# Designing a minibinder against a siderophore-interacting protein

The surface that the binder covers centers on a helix rich in alanine and leucine, together with the loops and the edge of a sheet beside it. It belongs to a siderophore-interacting protein from Microbacteriaceae. All structures and binding outcomes described here come from computation, not from measurement.

Target sequence: MTNDSVLPEHADNGSFAHLGHGAHGGRHRTRVQYLLAGDETVLAEMQALAATLPLCATGRIFVEVASEADVFELSAPPRMTVTWLARSSRRGSAGSGRACARGEAVSRAARAWASEMLCDDPESAHIWLGGDERGVAETYRHLTVGLDILPDHIHGAARA

Starting binder, 93 residues: MKLKEYENELNKEIAKEYMEILVEADDKEEFRKLFKKLLSEFPSIVDILLILAHLLRELRKNYPDAPNYEEYYEALQEEIHETRSKLLSSRRN

Structure prediction before any mutation:
């Protein structure tokens, strides 16, 4: 009995479940991009997800941490950019004078990036959001309501 | 060295040691049995995924000429897919 070299999963649903095999989608292709965004409370999950993305993946990874001392080399596909957002070097909302709250920097960055890079092709995105519950909810609303990205393309782990 | 960098280097070393055992497997099914047994020591889906990612890299980098390379690669990819799906589904509320 010969095993098929095609991966066992070929369904079009479940964006991250679809990523690993690349054996299907033999129709006209739109550019597929990945967005991973989270804070230090989901750093382990983000590291594992980033490390298992296809080598050809494109897109952006945003990681918010408390300070620059928490930055490290995160293994990710060479065509993806990892952007670290240290709260200690940032301010909160423009003009507020307050320190950056957890989840605020990554939510702002993810929303801005998605608005620029995904607005004309929302069906081509695979997204994972994690971390502070309020930041995740704000980003999720922007992606679904503002950019019409289907919920099936968005996964994540909100933290209270 | 930060805790995350230390953990990553440890996982790389574990993957190197595991792959030395795993490349003696005769087929895909034996290979899968062996790595599942080795991975059963880890309580976390996240840790399992990280080690699987390092195993895949180790295979590609240091065992490209293994006679059963394609079977090993396929087994690792299937396990990554299955394990990652558990992570994605367990985190939604």
């Amino acid at each position: 009995m010969t095993n098929d070299s095609v991966l066992p999963e070929h369904a079009d649903n479940g964006s991250f479940a679809h990523l690993g095999h690349g054996a299907h989608g033999g129709r006209h292709r739109t550019r597929v991009q990945y967005l991973l965004a989270g804070d230090e409370t989901v750093l382990a999950e983000m590291q594992a997800l980033a490390a298992t993305l296809p080598l050809c993946a494109t897109g952006r990874i945003f990681v918010e941490v408390a300070s620059e001392a928490d930055v490290f080399e995160l293994s990710a596909p060479p065509r993806m950019t990892v952007t670290w957002l240290a709260r200690s070097s940032r301010r909160g909302s423009a003009g507020s004078g307050r320190a950056c709250a957890r989840g605020e920097a990554v939510s702002r960055a993810a929303r801005a990036w998605a608005s620029e890079m995904l607005c004309d092709d929302p069906e081509s995105a695979h997204i994972w959001l994690g971390g502070d519950e309020r930041g995740v909810a704000e980003t999720y609303r922007h992606l679904t309501v503002g950019l019409d990205i289907l919920p099936d393309h968005i996964h994540g782990a909100a933290r209270a | 060295m930060k805790l995350k960098e230390y953990e990553n280097e440890l996982n790389k070393e574990i993957a190197k040691e595991y792959m030395e055992i795993l490349v003696e497997a005769d087929d895909k099914e034996e290979f899968r049995k062996l790595f599942k047994k080795l991975l059963s020591e880890f309580p976390s889906i996240v840790d399992i995924l990280l080690i699987l990612a390092h195993l895949l890299r180790e295979l590609r980098k240091n065992y490209p000429d293994a006679p059963n390379y394609e079977e090993y690669y396929e087994a690792l990819q299937e396990e990554i897919h299955e394990t990652r799906s558990k992570l994605l589904s367990s985190r939604r509320n």

At the start, binder helix 3 lies along the target from A44 to L55. Helix 4 meets target L49 and T52 and continues toward the strand carrying H155 and A157, while helix 1 touches target L43 and the region around F72. Each mutant is compared with the current lead, the best design so far, which at first is the starting binder.

1. What happens when L50D and R57L are made together in helix 3? Binder L50 rests on target Q47 and A48, and binder R57 hydrogen bonds to target S75 and the backbone of A51. Predicted binding is greatly reduced, and the starting design stays. The mutant cannot be placed reliably on the target. Burying a charge and removing hydrogen bonds could both be costly, but their effects cannot be separated here.

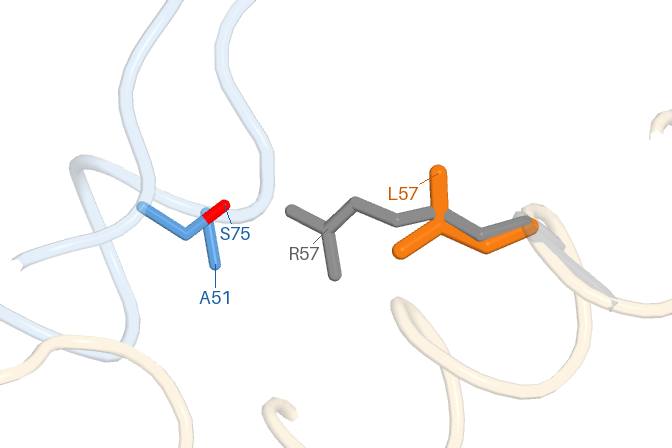
R57L near target A51 and S75, with the mutant laid onto the earlier pose, the old side chain in gray, the new one in orange and target residues in blue. Only one of the repeated predictions is pictured each time, with dashes for its possible hydrogen bonds; some don't hold up in repeat predictions, and the text doesn't count them.

2. Can histidine take over the leucine's contact with target Q47 and A48, through L50H alone? The calculation disfavors it, so the current lead is kept. No dependable bound arrangement emerges. A rigid, polar ring is probably a poorer partner than leucine for the methyl group of target A48.

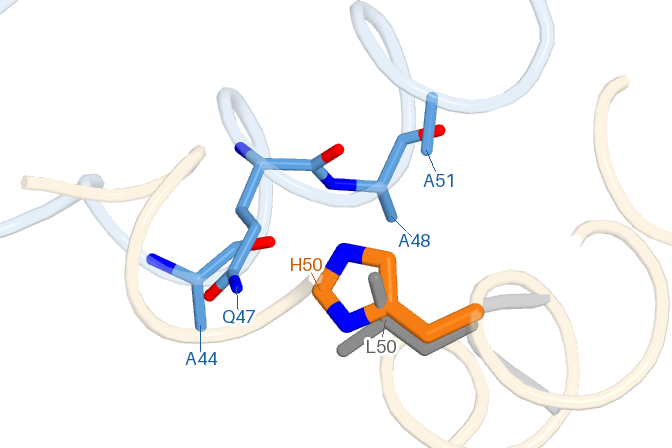
L50H laid onto the earlier pose, beside target A44, Q47, A48 and A51.

3. Binder R91, near the end of helix 4, lies against target A157, so what does reversing its charge with R91E do? Predicted binding is essentially unchanged, and the substitution is not adopted. The binder shifts, and the glutamate still touches target A157 while sitting close to the negative charge of target E45. The arginine's positive charge therefore seems dispensable.

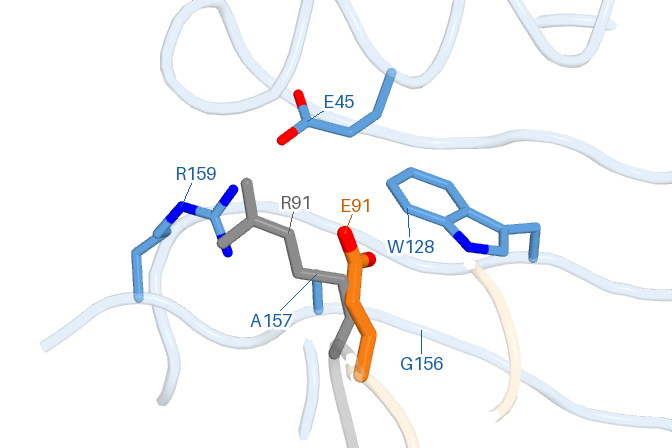
R91E among target E45, W128, G156, A157 and R159.

4. Does it matter if E5Q removes the charge from a helix 1 residue that leans on target F72? The modelled interaction stays about as strong, and the starting design remains the current lead. The glutamine gives up that contact and only brushes target E73, which suggests that the original contact contributes little.

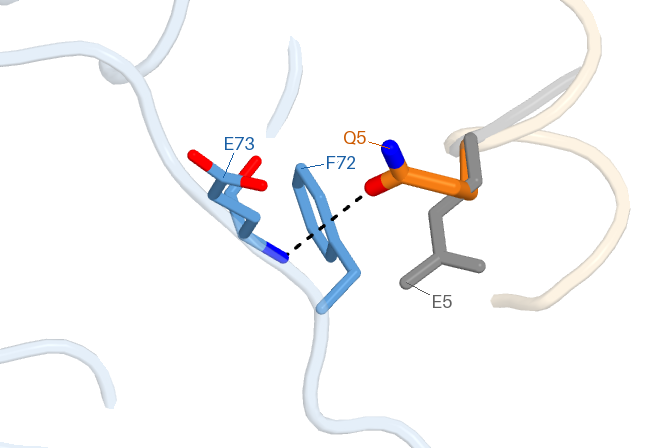
E5Q beside target F72 and E73.

5. How does the binder fare with A53G and R91Q together? Binder A53 sits against target A51, and binder R91 against target A157. Predicted binding is greatly improved, and this mutant becomes the current lead. The pose changes, leaving the glycine in only faint contact with target A51 and T52. The glutamine hydrogen bonds to target W128 and fits against W128, G156 and A157, while binder M1 gains a contact with target D70. A neutral amide may suit this sheet surface, and losing a methyl group may let helix 3 settle differently, but neither substitution is tested alone.

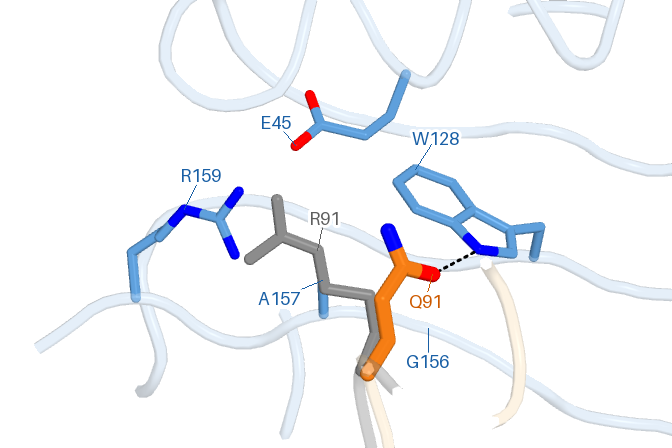
R91Q with target E45, W128, G156, A157 and R159.

6. What comes of L56R, at a helix 3 position with no lasting contact with the target? The modelled interaction gets stronger, and L56R joins A53G and R91Q in the current lead. The binder shifts again, and the arginine hydrogen bonds to the backbone of target A51 and L53 while lying against T52 and L55. Backbone carbonyls at the end of a helix often lack partners, so a long, positively charged donor is likely a good match for this spot.

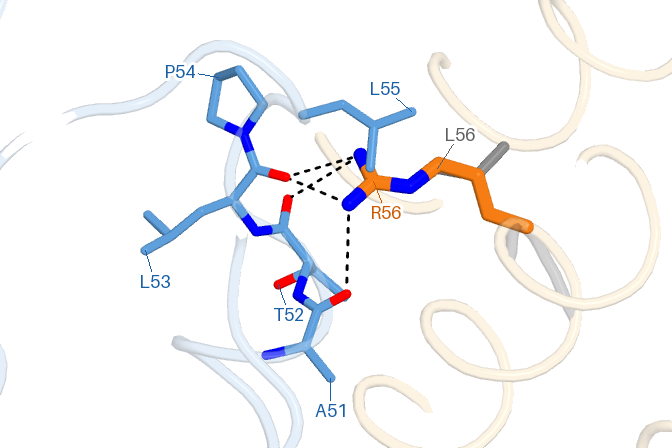
L56R beside target A51, T52, L53, P54 and L55.

7. What is the effect of two conservative substitutions, K4R and V46L? Binder K4 touches target L43 and F72, and binder V46 touches target A44 and E45. The pair is disfavored by the calculation and is dropped. The arginine keeps the lysine's partners and adds target A44 and Q47, with a hydrogen bond to Q47, while the leucine keeps the valine's partners. These contacts do not explain the loss, although the larger leucine may fit less comfortably.

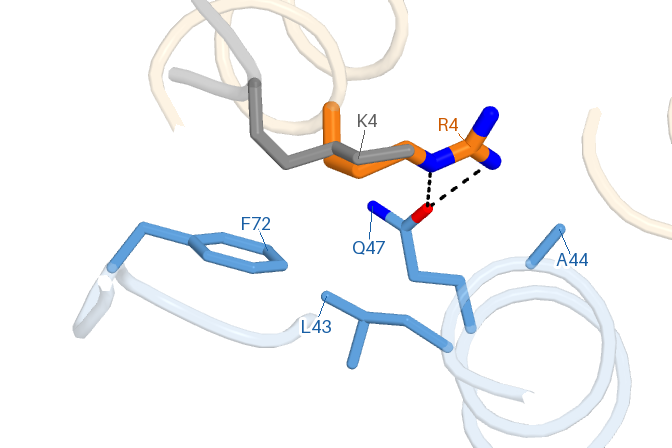
K4R with target L43, A44, Q47 and F72.

8. Binder L49 covers target A48 and T52, and binder R60 rests on target L55, so how do L49F and R60E affect the design? The modelled interaction becomes much weaker, and neither substitution is kept. The mutant's position on the target is uncertain. The ring may be too bulky for the space between the helices, or the glutamate may be unwelcome near the carbonyls that end the target helix, or both.

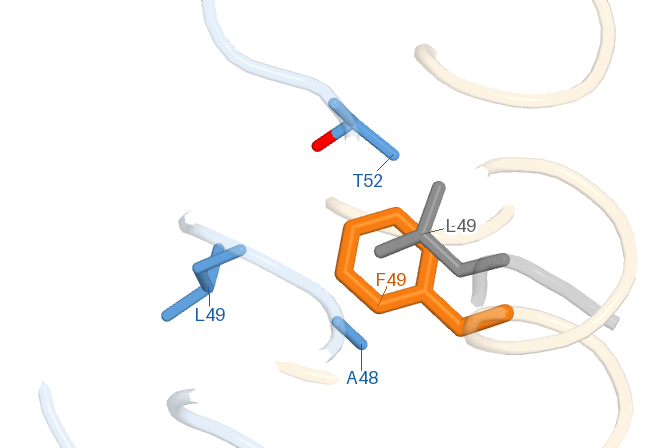
Binder L49F laid onto the earlier pose, near target A48, L49 and T52.

9. Are similar side chains interchangeable in L50I and R84K? Binder L50 meets target Q47 and A48, while binder R84 lies on target L49 and hydrogen bonds to the backbone of T52. Predicted binding is sharply reduced, so the current lead stands. In a shifted pose, both new residues keep those partners. The lysine adds a contact with target F16 and a further hydrogen bond to T52, and binder K4 now bonds to target Q47. Nothing in these contacts accounts for the drop, and either substitution could be responsible.

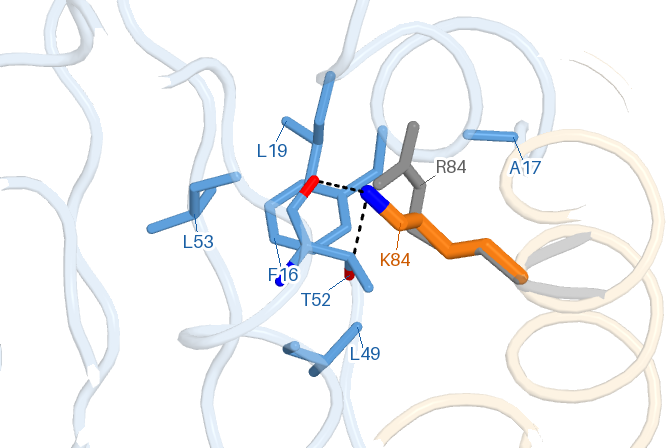
R84K with the old binder laid onto the new pose, near target F16, A17, L19, L49, T52 and L53.

10. Do K33E in helix 2 and S85D in helix 4 make a difference, given that neither original residue is in steady contact with the target? The calculation shows no real preference, and the current lead is retained. The glutamate also finds no lasting partner, and the aspartate just grazes target A17. Both positions appear peripheral enough to accept a negative charge.

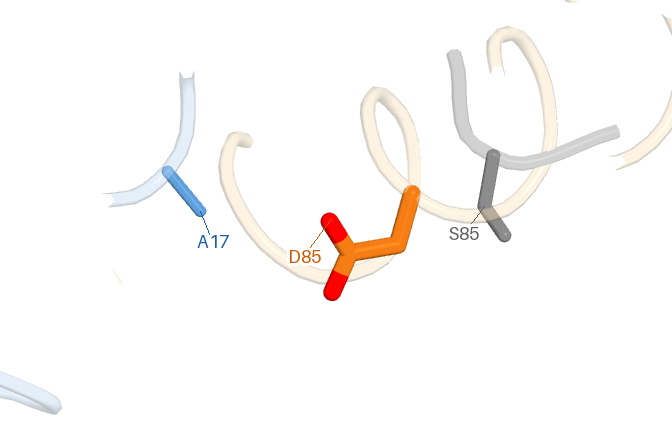
S85D beside target A17.

11. What if L50Y puts an aromatic ring where leucine meets target Q47 and A48? Predicted binding is reduced, and the leucine stays. The tyrosine keeps both contacts and reaches target A51 as well. In helix 1, however, binder K4 loses target L43, and binder N8 loses a hydrogen bond to the backbone of target E73. The larger ring seems to gain local contact at the expense of the neighboring helix.

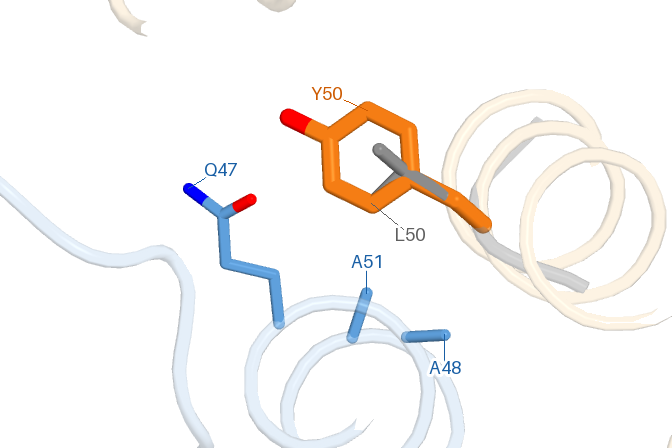
L50Y with target Q47, A48 and A51.

12. Can the long side chain introduced by binder L49K stand in for leucine over target A48 and T52? This mutant is strongly disfavored by the calculation and is set aside. No trustworthy pose is found. As a single substitution, it points to binder position 49 itself, where the likely cost is burying a charge against a largely nonpolar patch.

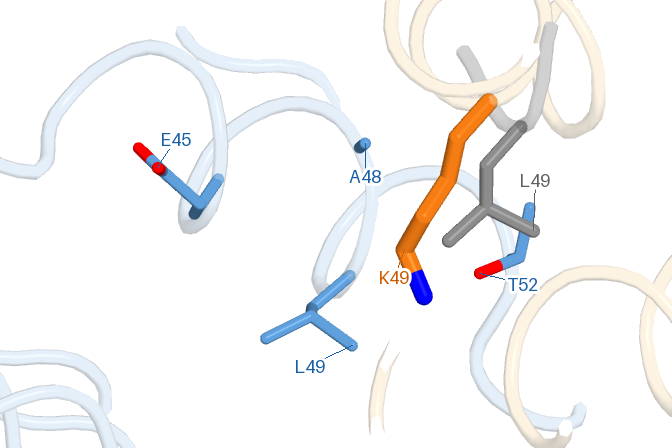
Binder L49K laid onto the earlier pose, near target E45, A48, L49 and T52.

13. How does the contact with target A44 and E45 respond when V46F enlarges the binder's side chain? The modelled interaction gets far weaker, so the valine is kept. The phenylalanine touches the same residues, but binder L50 comes away from target Q47 and A48, and binder Q91 from target A157. The ring probably props the surfaces apart, a reading consistent with the smaller loss in the mutant containing V46L.

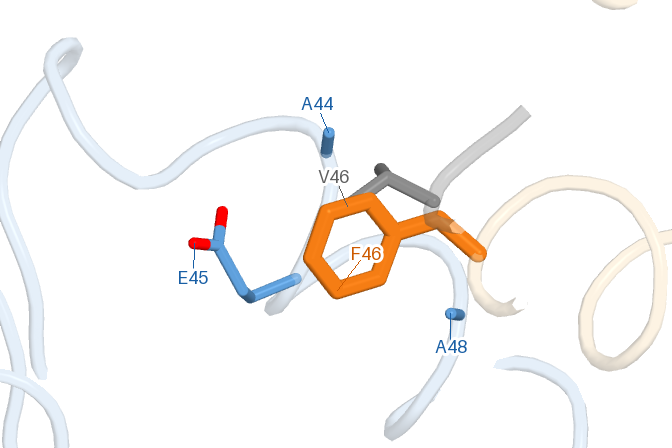
V46F beside target A44, E45 and A48.

14. What follows from R92A, which shortens a binder residue in glancing contact with target H155? Predicted binding is about the same, and the current lead does not change. The alanine makes no persistent contact, so the arginine's light touch apparently adds little.

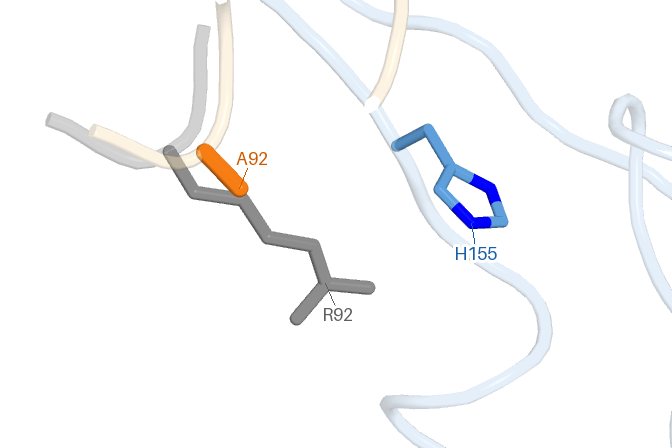
R92A near target H155.

15. How do two new glutamates, from K12E and L49E, suit the interface? Binder K12 only skims target E73 and S75, whereas binder L49 sits on target A48 and T52. The calculation heavily disfavors the pair, and it is not carried forward. The binder has no convincing placement. Given the result for L49K, a buried charge at binder position 49 is the likelier cause, though repulsion between binder E12 and target E73 could contribute.

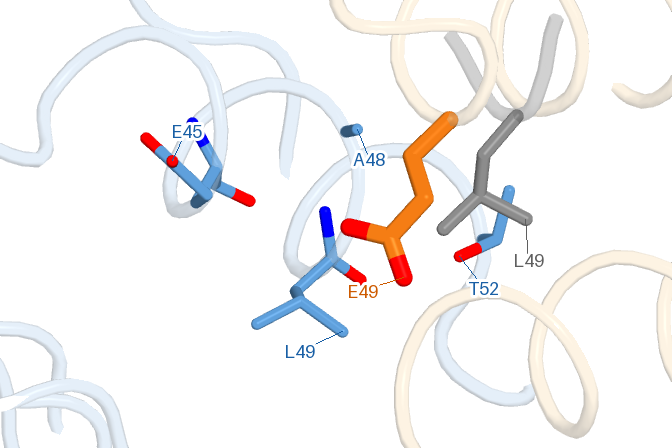
Binder L49E laid onto the earlier pose, with target E45, A48, L49 and T52.

16. Does L50Y behave differently alongside E71K? The binder's leucine contacts target Q47 and A48, while its E71, in helix 4, has no regular target partner. The modelled interaction is weaker, and both substitutions are discarded. The tyrosine keeps the leucine's partners, but the binder moves: its K4 leaves target L43 and F72, and its N8 loses the bond to target E73. This echoes L50Y alone, so the tyrosine is probably responsible.

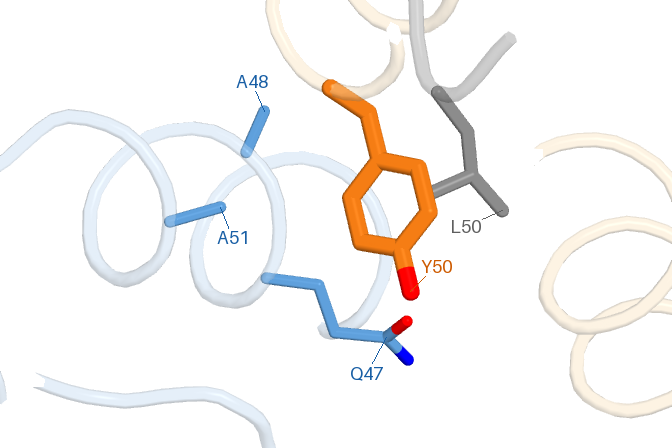
L50Y in the double mutant, beside target Q47, A48 and A51.

17. What do R84N and R92L do together in helix 4? Binder R84 rests on target L49 and bonds to the backbone of T52, while binder R92 hardly reaches target H155. Predicted binding is much reduced, leaving the current lead in place. In an altered pose, the leucine nestles against target L129, V136, Y140, H155 and G156, but the asparagine scarcely meets target L49 and T52. The hydrogen bonds from binder N8 to target E73 and binder Q91 to target W128 disappear. Asparagine may be too short to replace arginine, or the leucine may draw the binder out of position.

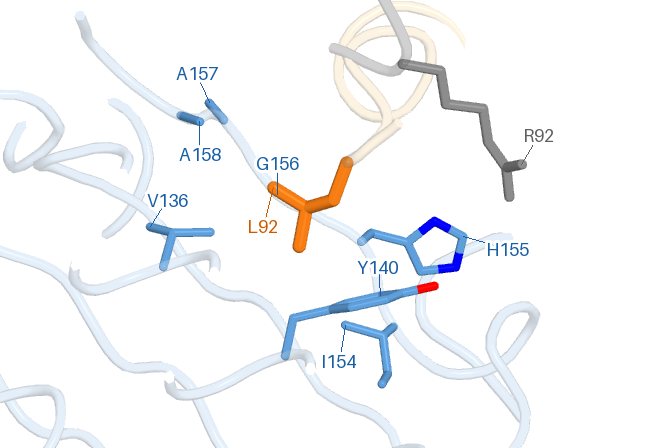
R92L with the old binder laid onto the new pose, near target V136, Y140 and I154 to A158.

The best design overall is mutant 6, which carries A53G, L56R and R91Q. Its predicted binding is greatly improved over the start, and its interface is modelled with confidence.

Final binder sequence: MKLKEYENELNKEIAKEYMEILVEADDKEEFRKLFKKLLSEFPSIVDILLILGHLRRELRKNYPDAPNYEEYYEALQEEIHETRSKLLSSQRN

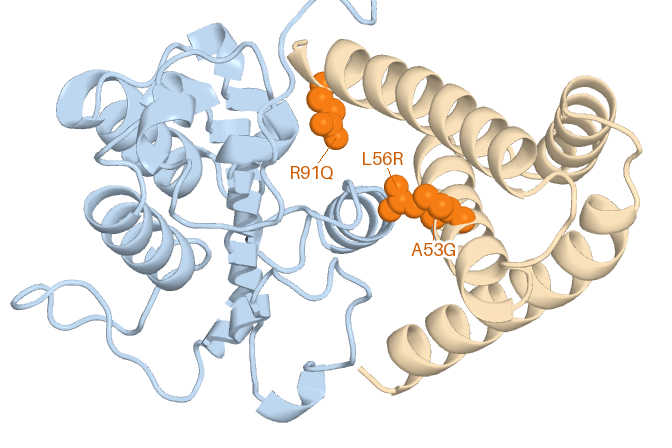
The whole final complex, with the target in pale blue, the binder in pale orange and the side chains that differ from the start as orange spheres.

The predictions favor a binder that covers the target helix with aliphatic side chains of modest size. Binder V46, L49 and L50 lie over target A44 to T52, supported by binder I80, L87 and L88 on target T52, L49 and H155, respectively. Around this core, they favor hydrogen-bonding side chains: arginines at binder positions 56 and 84 for the backbone at the end of the target helix, and glutamine at 91 for target W128, a substitution tested only together with glycine at 53. Binder M1, K4 and N8 hold the flank formed by target L43 and A69 to E73, and binder R60 covers target L55.

The calculations argue against charge at binder position 49, rings at 46 or 50 and, with less certainty because the substitutions come in pairs, any of the tested replacements for R84. They are largely indifferent to the changes at binder positions 5, 33 and 85 and to alanine at 92. Extra contacts alone do not improve predicted binding, especially when they disturb the fit elsewhere.